The target is a dehydrogenase from Halobacteria, and the sequence here may be just one domain of it.

Target sequence: MTALSDDVDQTTFARSRANVYGLFAAIFDGDVAALIEARDDGVFCRLASTLPGDIDCTPLDDLDDEALSFAYENLFVVPGTHYVPPFASAHATTPSESFESPSAYHDVGTAGEFLGKPAANFSELYAQFGFTPTRGDGIPDHIAAIFDFQRALCHHEAAMRDDGDDPSRLLDVQRSVYPALAWLDAFDDAVHERDSAVGAFWTLSRLARTFVAWDATASPAASTETARTVPLTDETNRSTTTSQTTSTDDDN

The binder is a nanobody, numbered sequentially along its chain rather than by an antibody scheme.

Starting sequence: QVQLQESGGGLVQPGGSLRLSCSASGSISSDYNFGWYRQALGKQRELVANIRSSGKEAYIDSVKGRFTISRDNAKNMVYLQMNSLKPEDTAVYFCNAYDKRLMRYRDYEEYWGQGTQVTVSS

In silico complex, binder last:
């Protein structure tokens, strides 16, 4: 019930996106109860039908709490040959370069702007926005912490739209996170390789990866006028703000 | 620089109970997770139970309801209470420790004890 259908539709959309990010944050934090509840409510199959790629949600059927809990531990917690680290820093390009001296502390094979030091970069970003990561044991580049941050941003976007405020700055932050999640391609491949016997977490990682890719093109944060601006810099802020006054008029 | 020492193994009849202990010393922090593994003769080492620094526990299906992992952080001890023992539980049991914060690196370190023999003889 609103006077402006576009604002209400965007508010509802922001809440829906917050819910999806929150669900994946819980799942990749090992909250098997949240996983089972969502499965039993048909959430994953509805999400799969919305997303491209014809993702098969049936591997989630009939797995109980104990099977899912052990699968999570084996894939994302316990070291071993099936271990898939759920951290941005772990899914850089495999080191193998003959001139890869440690002179610059570059991650070997990973020279991306934001992904060079993912834990430090996310920690700094969270501090700028007053976000304290609790999921993923509070480790800043854990997939669950990053998804929980995106949940918080989407939730705040919905609140701003409800108040009639301009969410553009929050959209800029959301937009900067999409390329910082590009490592999910490698993560999904690794889960596929090591979860093939159960398949549940490969289904979930594929849904999460595909949702992020879809969100990066379909949401207001992905709007064509500013899509793919990375990393968070003054460049985005400078293009939207004149340099006459910088503190009082822009802050609340 | 973590050292682990298991104890409490032995010979027991089917249906019996044993309590394994793992003493951890050295540079242990509150961020360490611990696990119990077992290796039966001629078999690969397998995870039996894991306990996170948060206290969250996980078990392989064949021991659920019979085994309980626990930890005492004040004493740097990890325990595996094994009840209703079966001949197929016969194995060398190993304690394992790793720092959860270092698991994002491919060169993470994990530490192992020397193992303690559990034999369930019918």
């Amino acid at each position: 019930m609103t006077a402006l259908s576009d604002d209400v539709d965007q508010t509802t959309f922001a809440r829906s996106r917050a819910n999806v990010y929150g669900l994946f944050a819980a799942i990749f934090d090992g909250d098997v109860a949240a996983l089972i509840e969502a499965r039993d409510d048909g959430v994953f199959c509805r999400l799969a039908s919305t997303l491209p790629g014809d993702i098969d949600c049936t591997p989630l059927d009939d797995l109980d709490d104990e099977a899912l809990s052990f699968a999570y531990e084996n894939l994302f917690v316990v070291p071993g040959t099936h271990y898939v680290p759920p951290f941005a820093s772990a899914h850089a390009t495999t080191p193998s370069e003959s001139f890869e001296s440690p002179s610059a502390y570059h991650d070997v094979g990973t020279a991306g702007e934001f992904l060079g030091k993912p834990a430090a970069n996310f920690s700094e970003l969270y501090a700028q926005f007053g976000f304290t990561p609790t999921r993923g044991d509070g480790i800043p580049d854990h997939i669950a912490a990053i998804f929980d941050f995106q949940r918080a941003l989407c939730h705040h976007e919905a609140a701003m739209r409800d108040d009639g405020d301009d969410p553009s700055r929050l959209l800029d932050v959301q937009r900067s996170v999409y390329p910082a999640l590009a490592w999910l391609d490698a993560f999904d491949d690794a889960v596929h390789e090591r979860d093939s016997a159960v398949g549940a977490f490969w289904t979930l990682s594929r849904l999460a990866r595909t949702f992020v890719a879809w969100d990066a093109t379909a949401s207001p944060a992905a709007s064509t006028e500013t899509a793919r601006t990375v990393p968070l810099t003054d460049e985005t802020n400078r293009s939207t703000t004149t340099s006459q006054t910088t503190s009082t008029d822009d802050d609340n | 620089q973590v050292q682990l020492q298991e104890s409490g193994g032995g010979l027991v009849q089917p249906g019996g109970s044993l309590r394994l202990s793992c003493s951890a010393s050295g540079s242990i922090s509150s961020d360490y997770n611990f696990g119990w593994y077992r290796q039966a003769l001629g078999k690969q080492r397998e995870l039996v139970a894991n306990i996170r620094s948060s206290g969250k526990e996980a078990y392989i299906d064949s021991v659920k309801g019979r085994f309980t992992i626990s930890r005492d952080n004040a004493k740097n001890m990890v325990y595996l209470q094994m009840n209703s023992l079966k001949p197929e539980d016969t194995a060398v049991y190993f304690c394992n420790a790793y720092d959860k914060r270092l698991m994002r690196y491919r060169d993470y370190e994990e530490y192992w004890g020397q193992g303690t023999q559990v034999t369930v003889s019918s």

The target's site includes a helical stretch bearing E66, F70, E73 and V77, and loops bearing V78, P79, Y83, F87 and D137. All structures and binding effects here are computed from models, not measured. Each candidate is compared with its parent, the best design so far.

The first candidate swaps N to D at position 96 and M to I at position 103, both in CDR3. N96 grazes the target's P79, while M103 rests on P79 and Y83 and hydrogen-bonds to Y83 through its backbone. Predicted affinity is greatly reduced. No reliable pose emerges, so neither the new charge nor the branched side chain can be singled out.

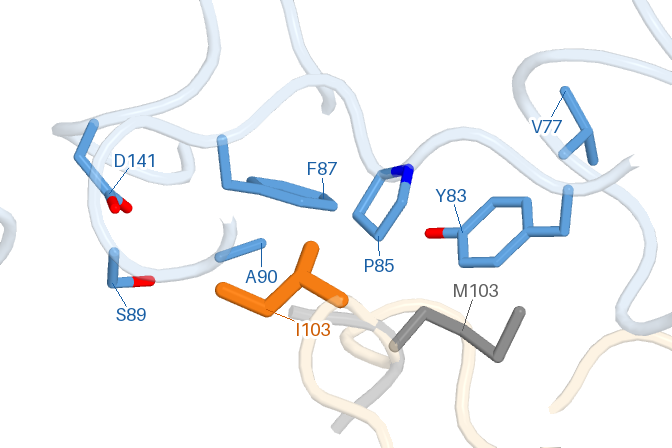
M to I at position 103, overlaid on the parent's pose near target Y83, P85 and F87, with the old side chain gray, the new one orange and the target blue. Here and below, any dashes link polar atoms that lie close in one sampled model; the text goes by what most predictions agree on, which may be fewer bonds.

Next comes Y to F at position 59, a CDR2 residue that brushes the target's F70. The swap neither helps nor hurts predicted binding. Phenylalanine keeps the glancing contact, suggesting the hydroxyl contributes little, and the parent stays.

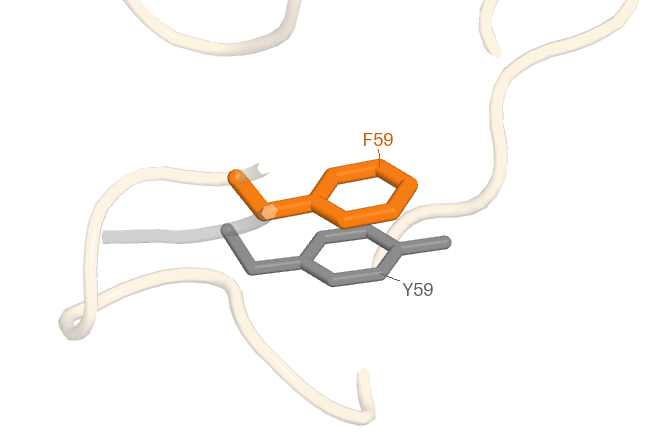
Y to F at position 59, with no target residue close enough to draw.

Another candidate combines E to T at position 57 in CDR2 with D to N at position 99 and R to P at position 106 in CDR3. None of the old residues touches the target steadily. The computed result is a probable impairment. The pose shifts, P106 skims target S101 and P102, and binder Y98 trades its hydrogen bond to the V77 backbone for contact with V78. These contacts do not identify a cause.

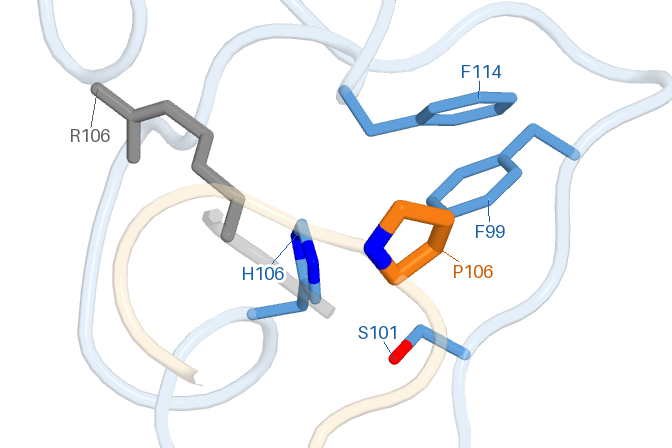
R to P at position 106 near target F99, S101, H106 and F114, with the parent overlaid on the new pose.

Now take A to K at position 58 with N to H at position 96. The CDR2 alanine sits against the target's E73, and N96 is at the edge of P79. Predicted affinity falls sharply, and the model finds no dependable pose. Lysine beside glutamate looks attractive, but either larger side chain may lack room.

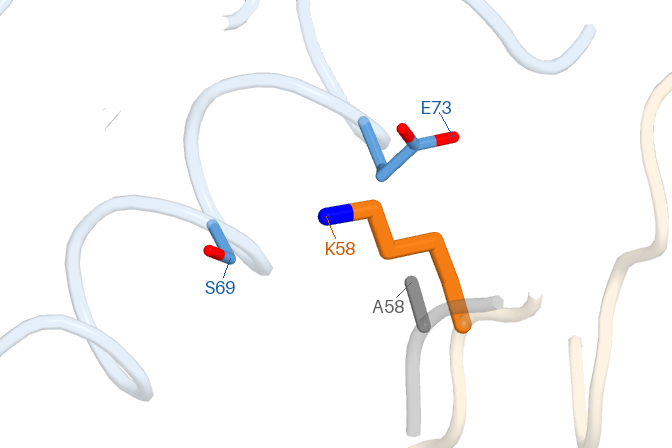
A to K at position 58, beside target S69 and E73.

The next candidate has Y to R at position 59 and Y to R at position 98. Y59 only skims the target's F70, whereas Y98 in CDR3 covers V77 and P79 and hydrogen-bonds to the V77 backbone. Together they hurt predicted binding. The pose is uncertain, though charged groups may be poorly suited to these nonpolar surfaces.

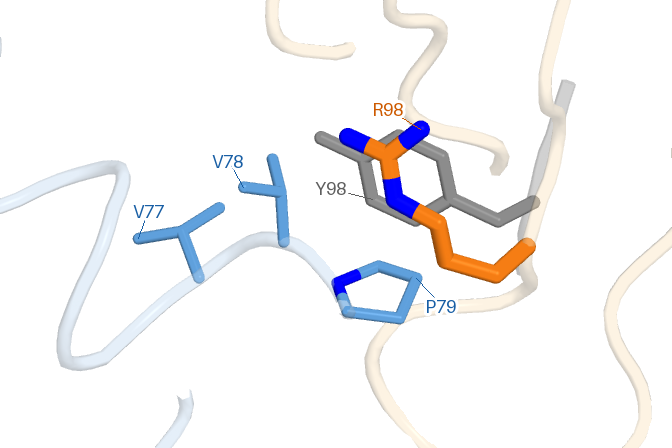
Y to R at position 98, near target V77, V78 and P79.

Y to A at position 98 is then paired with R to P at position 104. Y98 has the contacts just described, and R104, also in CDR3, leans on the target's F87. The model indicates a probable large impairment. With no trustworthy pose, the two effects cannot be separated.

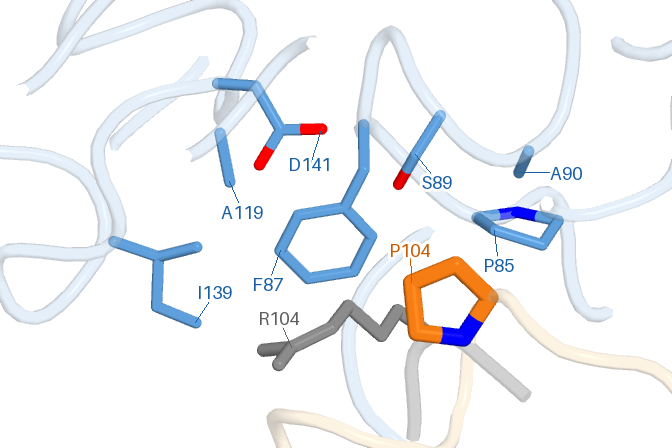
R to P at position 104, near target F87, S89, A90 and D141.

Consider K to R at position 100, where the CDR3 lysine lies against the target's D137 and forms a salt bridge. Predicted affinity is reduced. Arginine keeps the bridge but rests on V77 as the pose shifts. Binder Y98 exchanges its V77 hydrogen bond for contact with V78, and R104 gains a bridge to target D141. The cost may lie in this rearrangement, since the charge pairing survives.

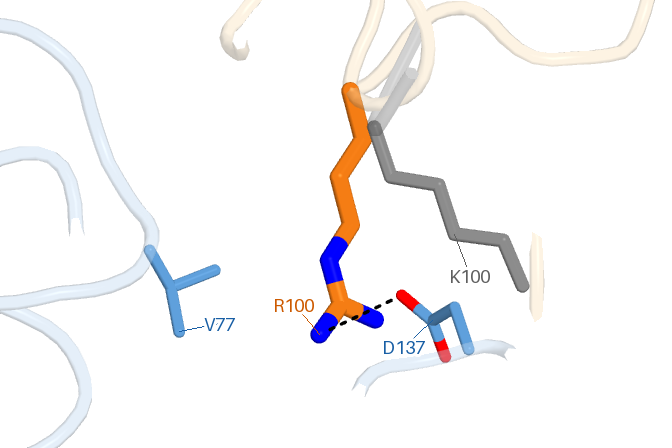
K to R at position 100, with target V77 and D137.

R to Y at position 104 replaces the arginine lying on the target's F87. This badly hurts predicted binding, and no convincing pose remains. A ring seems a natural partner for F87, but this spot may need a more flexible polar side chain.

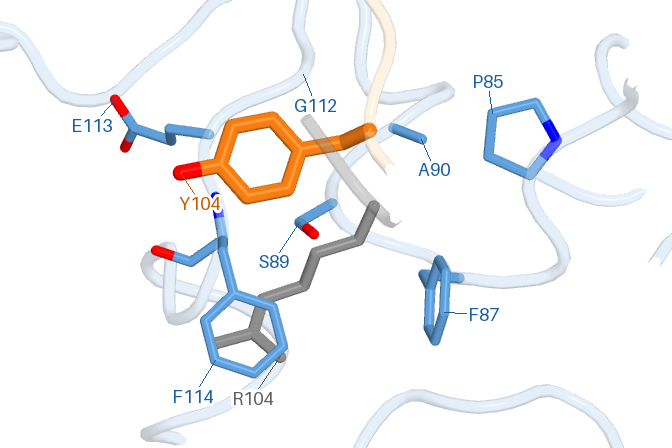
R to Y at position 104, near target F87, S89, A90 and F114.

The following candidate has R to P at position 106 and E to G at position 110, both in CDR3. R106 has no steady partner, and E110 touches the target's P79. The prediction is a probable improvement, and this becomes the parent. Neither new residue holds a steady contact, but the pose shifts. Binder R104 gains a hydrogen bond to target S89, Y98 trades its V77 hydrogen bond for contact with V78, and Y108 leaves P79. The swaps may reshape the loop, or removing a glutamate may suit this acidic target.

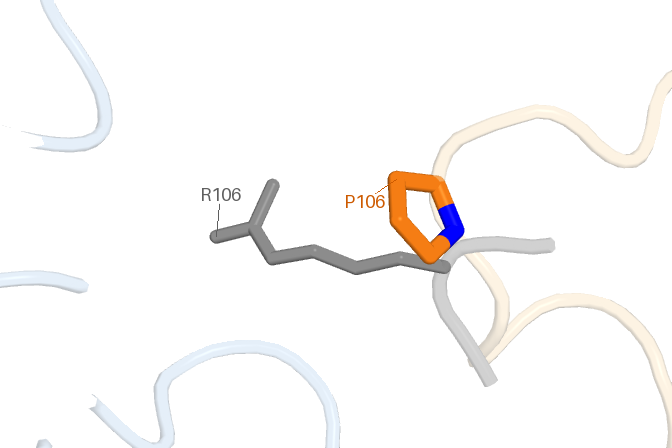
R to P at position 106, with the old binder overlaid on the new pose and no target residue within drawing range.

On this parent comes N to V at position 50, where the CDR2 asparagine hydrogen-bonds to the target's E73 and touches V78. Predicted affinity is essentially unchanged, so the swap is not kept. Valine nestles against both residues, and framework Y37 and L47 gain contacts with target P79 and N74, while R104 loses its bond to S89. Added packing plausibly offsets the lost hydrogen bonds.

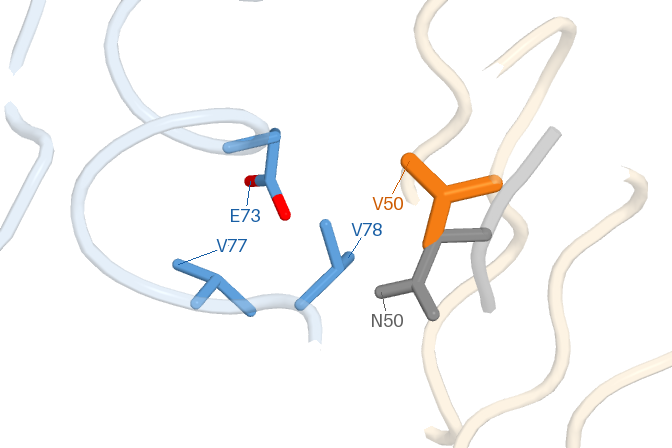
N to V at position 50, beside target E73, V77 and V78.

The next candidate joins Y to F at position 32 in CDR1, E to T at position 57 and K to R at position 100. Of the old residues, only K100 engages the target steadily, at D137. The combination helps predicted binding and becomes the parent. Arginine keeps both packing and salt bridge at D137, while F32 and T57 have no steady partners, so the contacts leave the gain unexplained. Arginine alone fared worse on the starting design, so either context matters or the other swaps supply the benefit.

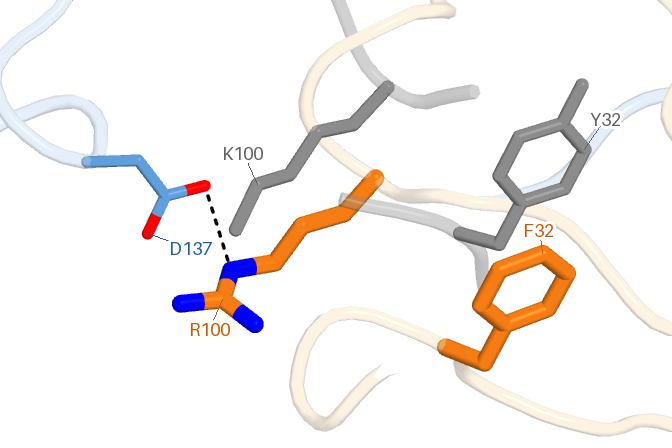
K to R at position 100 and Y to F at position 32, with target D137.

Y is now tried at the CDR2 site between target E73 and V78: N to Y at position 50 replaces the asparagine that bonds to one and touches the other. The computed outcome is a probable large impairment. Tyrosine keeps both interactions and binder N96 gains contact with P79, but A58 loses its contact with E73. Since valine was tolerated, the ring is probably too bulky.

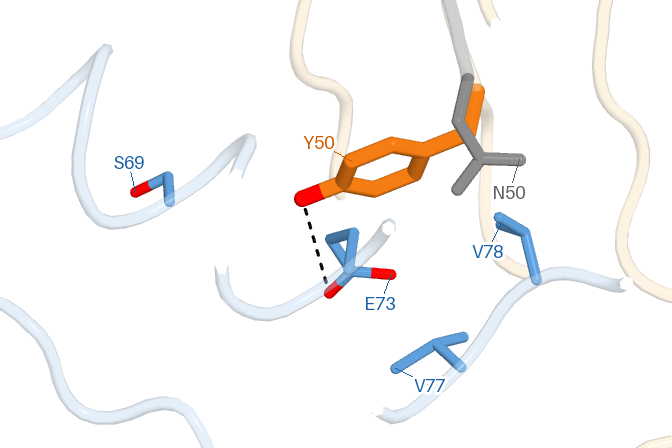
N to Y at position 50, among target S69, E73, V77 and V78.

Y to A at position 98 and R to P at position 104 return on the current parent. Here Y98 covers target V77, V78 and P79, while R104 touches F87, hydrogen-bonds to S89 and pairs with D141. Predicted affinity drops steeply. A98 reaches only P79, and P104 meets F87, A90 and F114 without polar bonds. The pose shifts, costing binder Y37, L47 and N50 their contacts with P79, F70 and V78, respectively. Proline may distort the loop, though the swaps remain confounded.

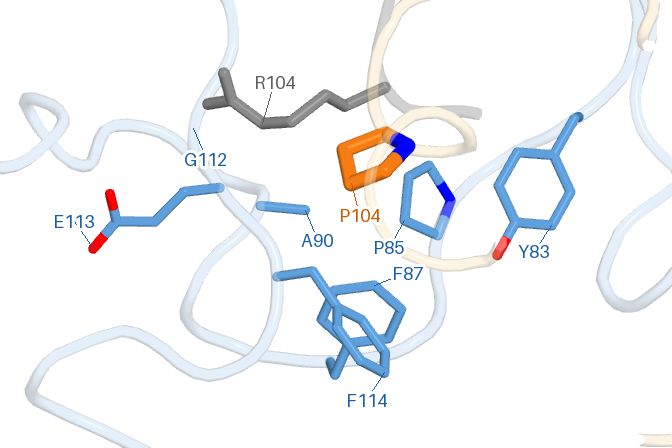
R to P at position 104 near target F87, A90 and F114, with the parent overlaid on the new pose.

Another candidate has Y to W at position 59, Y to W at position 98 and R to N at position 104. These replace the light touch on target F70, the cover over V77 through P79, and the contacts with F87, S89 and D141. Predicted binding is neither helped nor hurt, so the parent stays. In a shifted pose, W59 has no steady contact, W98 lies on V78 and P79, and binder R52 switches its salt bridge from E73 to D137. N104 hydrogen-bonds to target S89 and the G112 and E113 backbone, which may compensate for losing arginine.

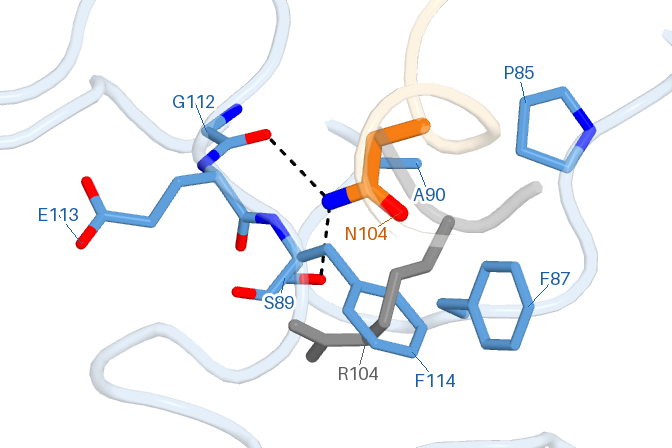
R to N at position 104, near target S89, A90, G112, E113 and F114.

Y to A at position 98 is also tried alone, removing the ring that spans target V77, V78 and P79. The prediction is a probable improvement, and the swap is kept. Alanine touches only P79, but binder M103 now reaches V78, N50 packs against E73, and the binder's Y105 meets the target's Y105. The smaller residue may let its neighbors settle closer. This points to proline at 104 as the likely problem in the paired swaps.

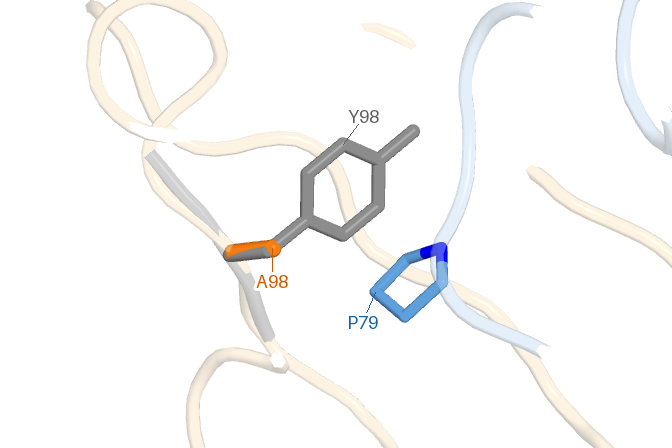
Y to A at position 98 beside target P79, with the parent overlaid on the new pose.

This candidate is the overall best, predicted to bind far better than the start, with a confidently modelled interface. It carries F32, T57, A98, R100, P106 and G110.

Final sequence: QVQLQESGGGLVQPGGSLRLSCSASGSISSDFNFGWYRQALGKQRELVANIRSSGKTAYIDSVKGRFTISRDNAKNMVYLQMNSLKPEDTAVYFCNAADRRLMRYPDYEGYWGQGTQVTVSS

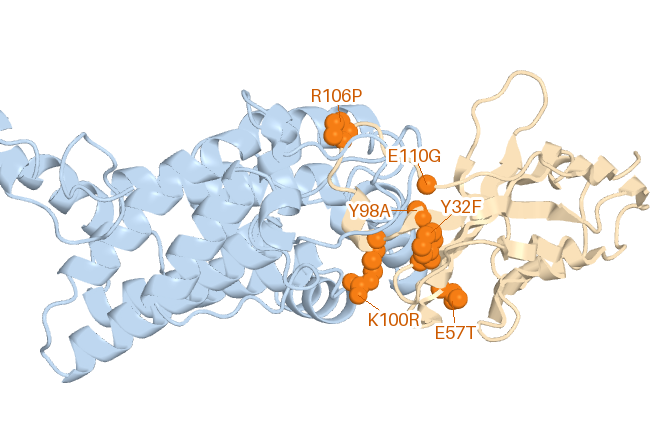
The final complex, with the target pale blue, the binder pale orange and the changed side chains as orange spheres.

For this target, the predictions favor nonpolar packing flanked by positive charges. Binder L47 and I60 cover target F70, while A98 and M103 meet the patch formed by V78, P79 and Y83. Binder R52 and K56 pair with target E73, K64 with D64, and R100 with D137, although most of these contacts were never tested individually.

The models prefer a compact residue at binder position 50, and alanine over tyrosine at 98. Position 104 appears to need a hydrogen-bonding, nonaromatic side chain, such as the arginine that ends up against target F87 and L115. The predictions argue against tyrosine at 50 and tyrosine or proline at 104. Changes at 58, 96 and 103, and arginine at 59 or 98, also merit caution, though they fared poorly only in combinations.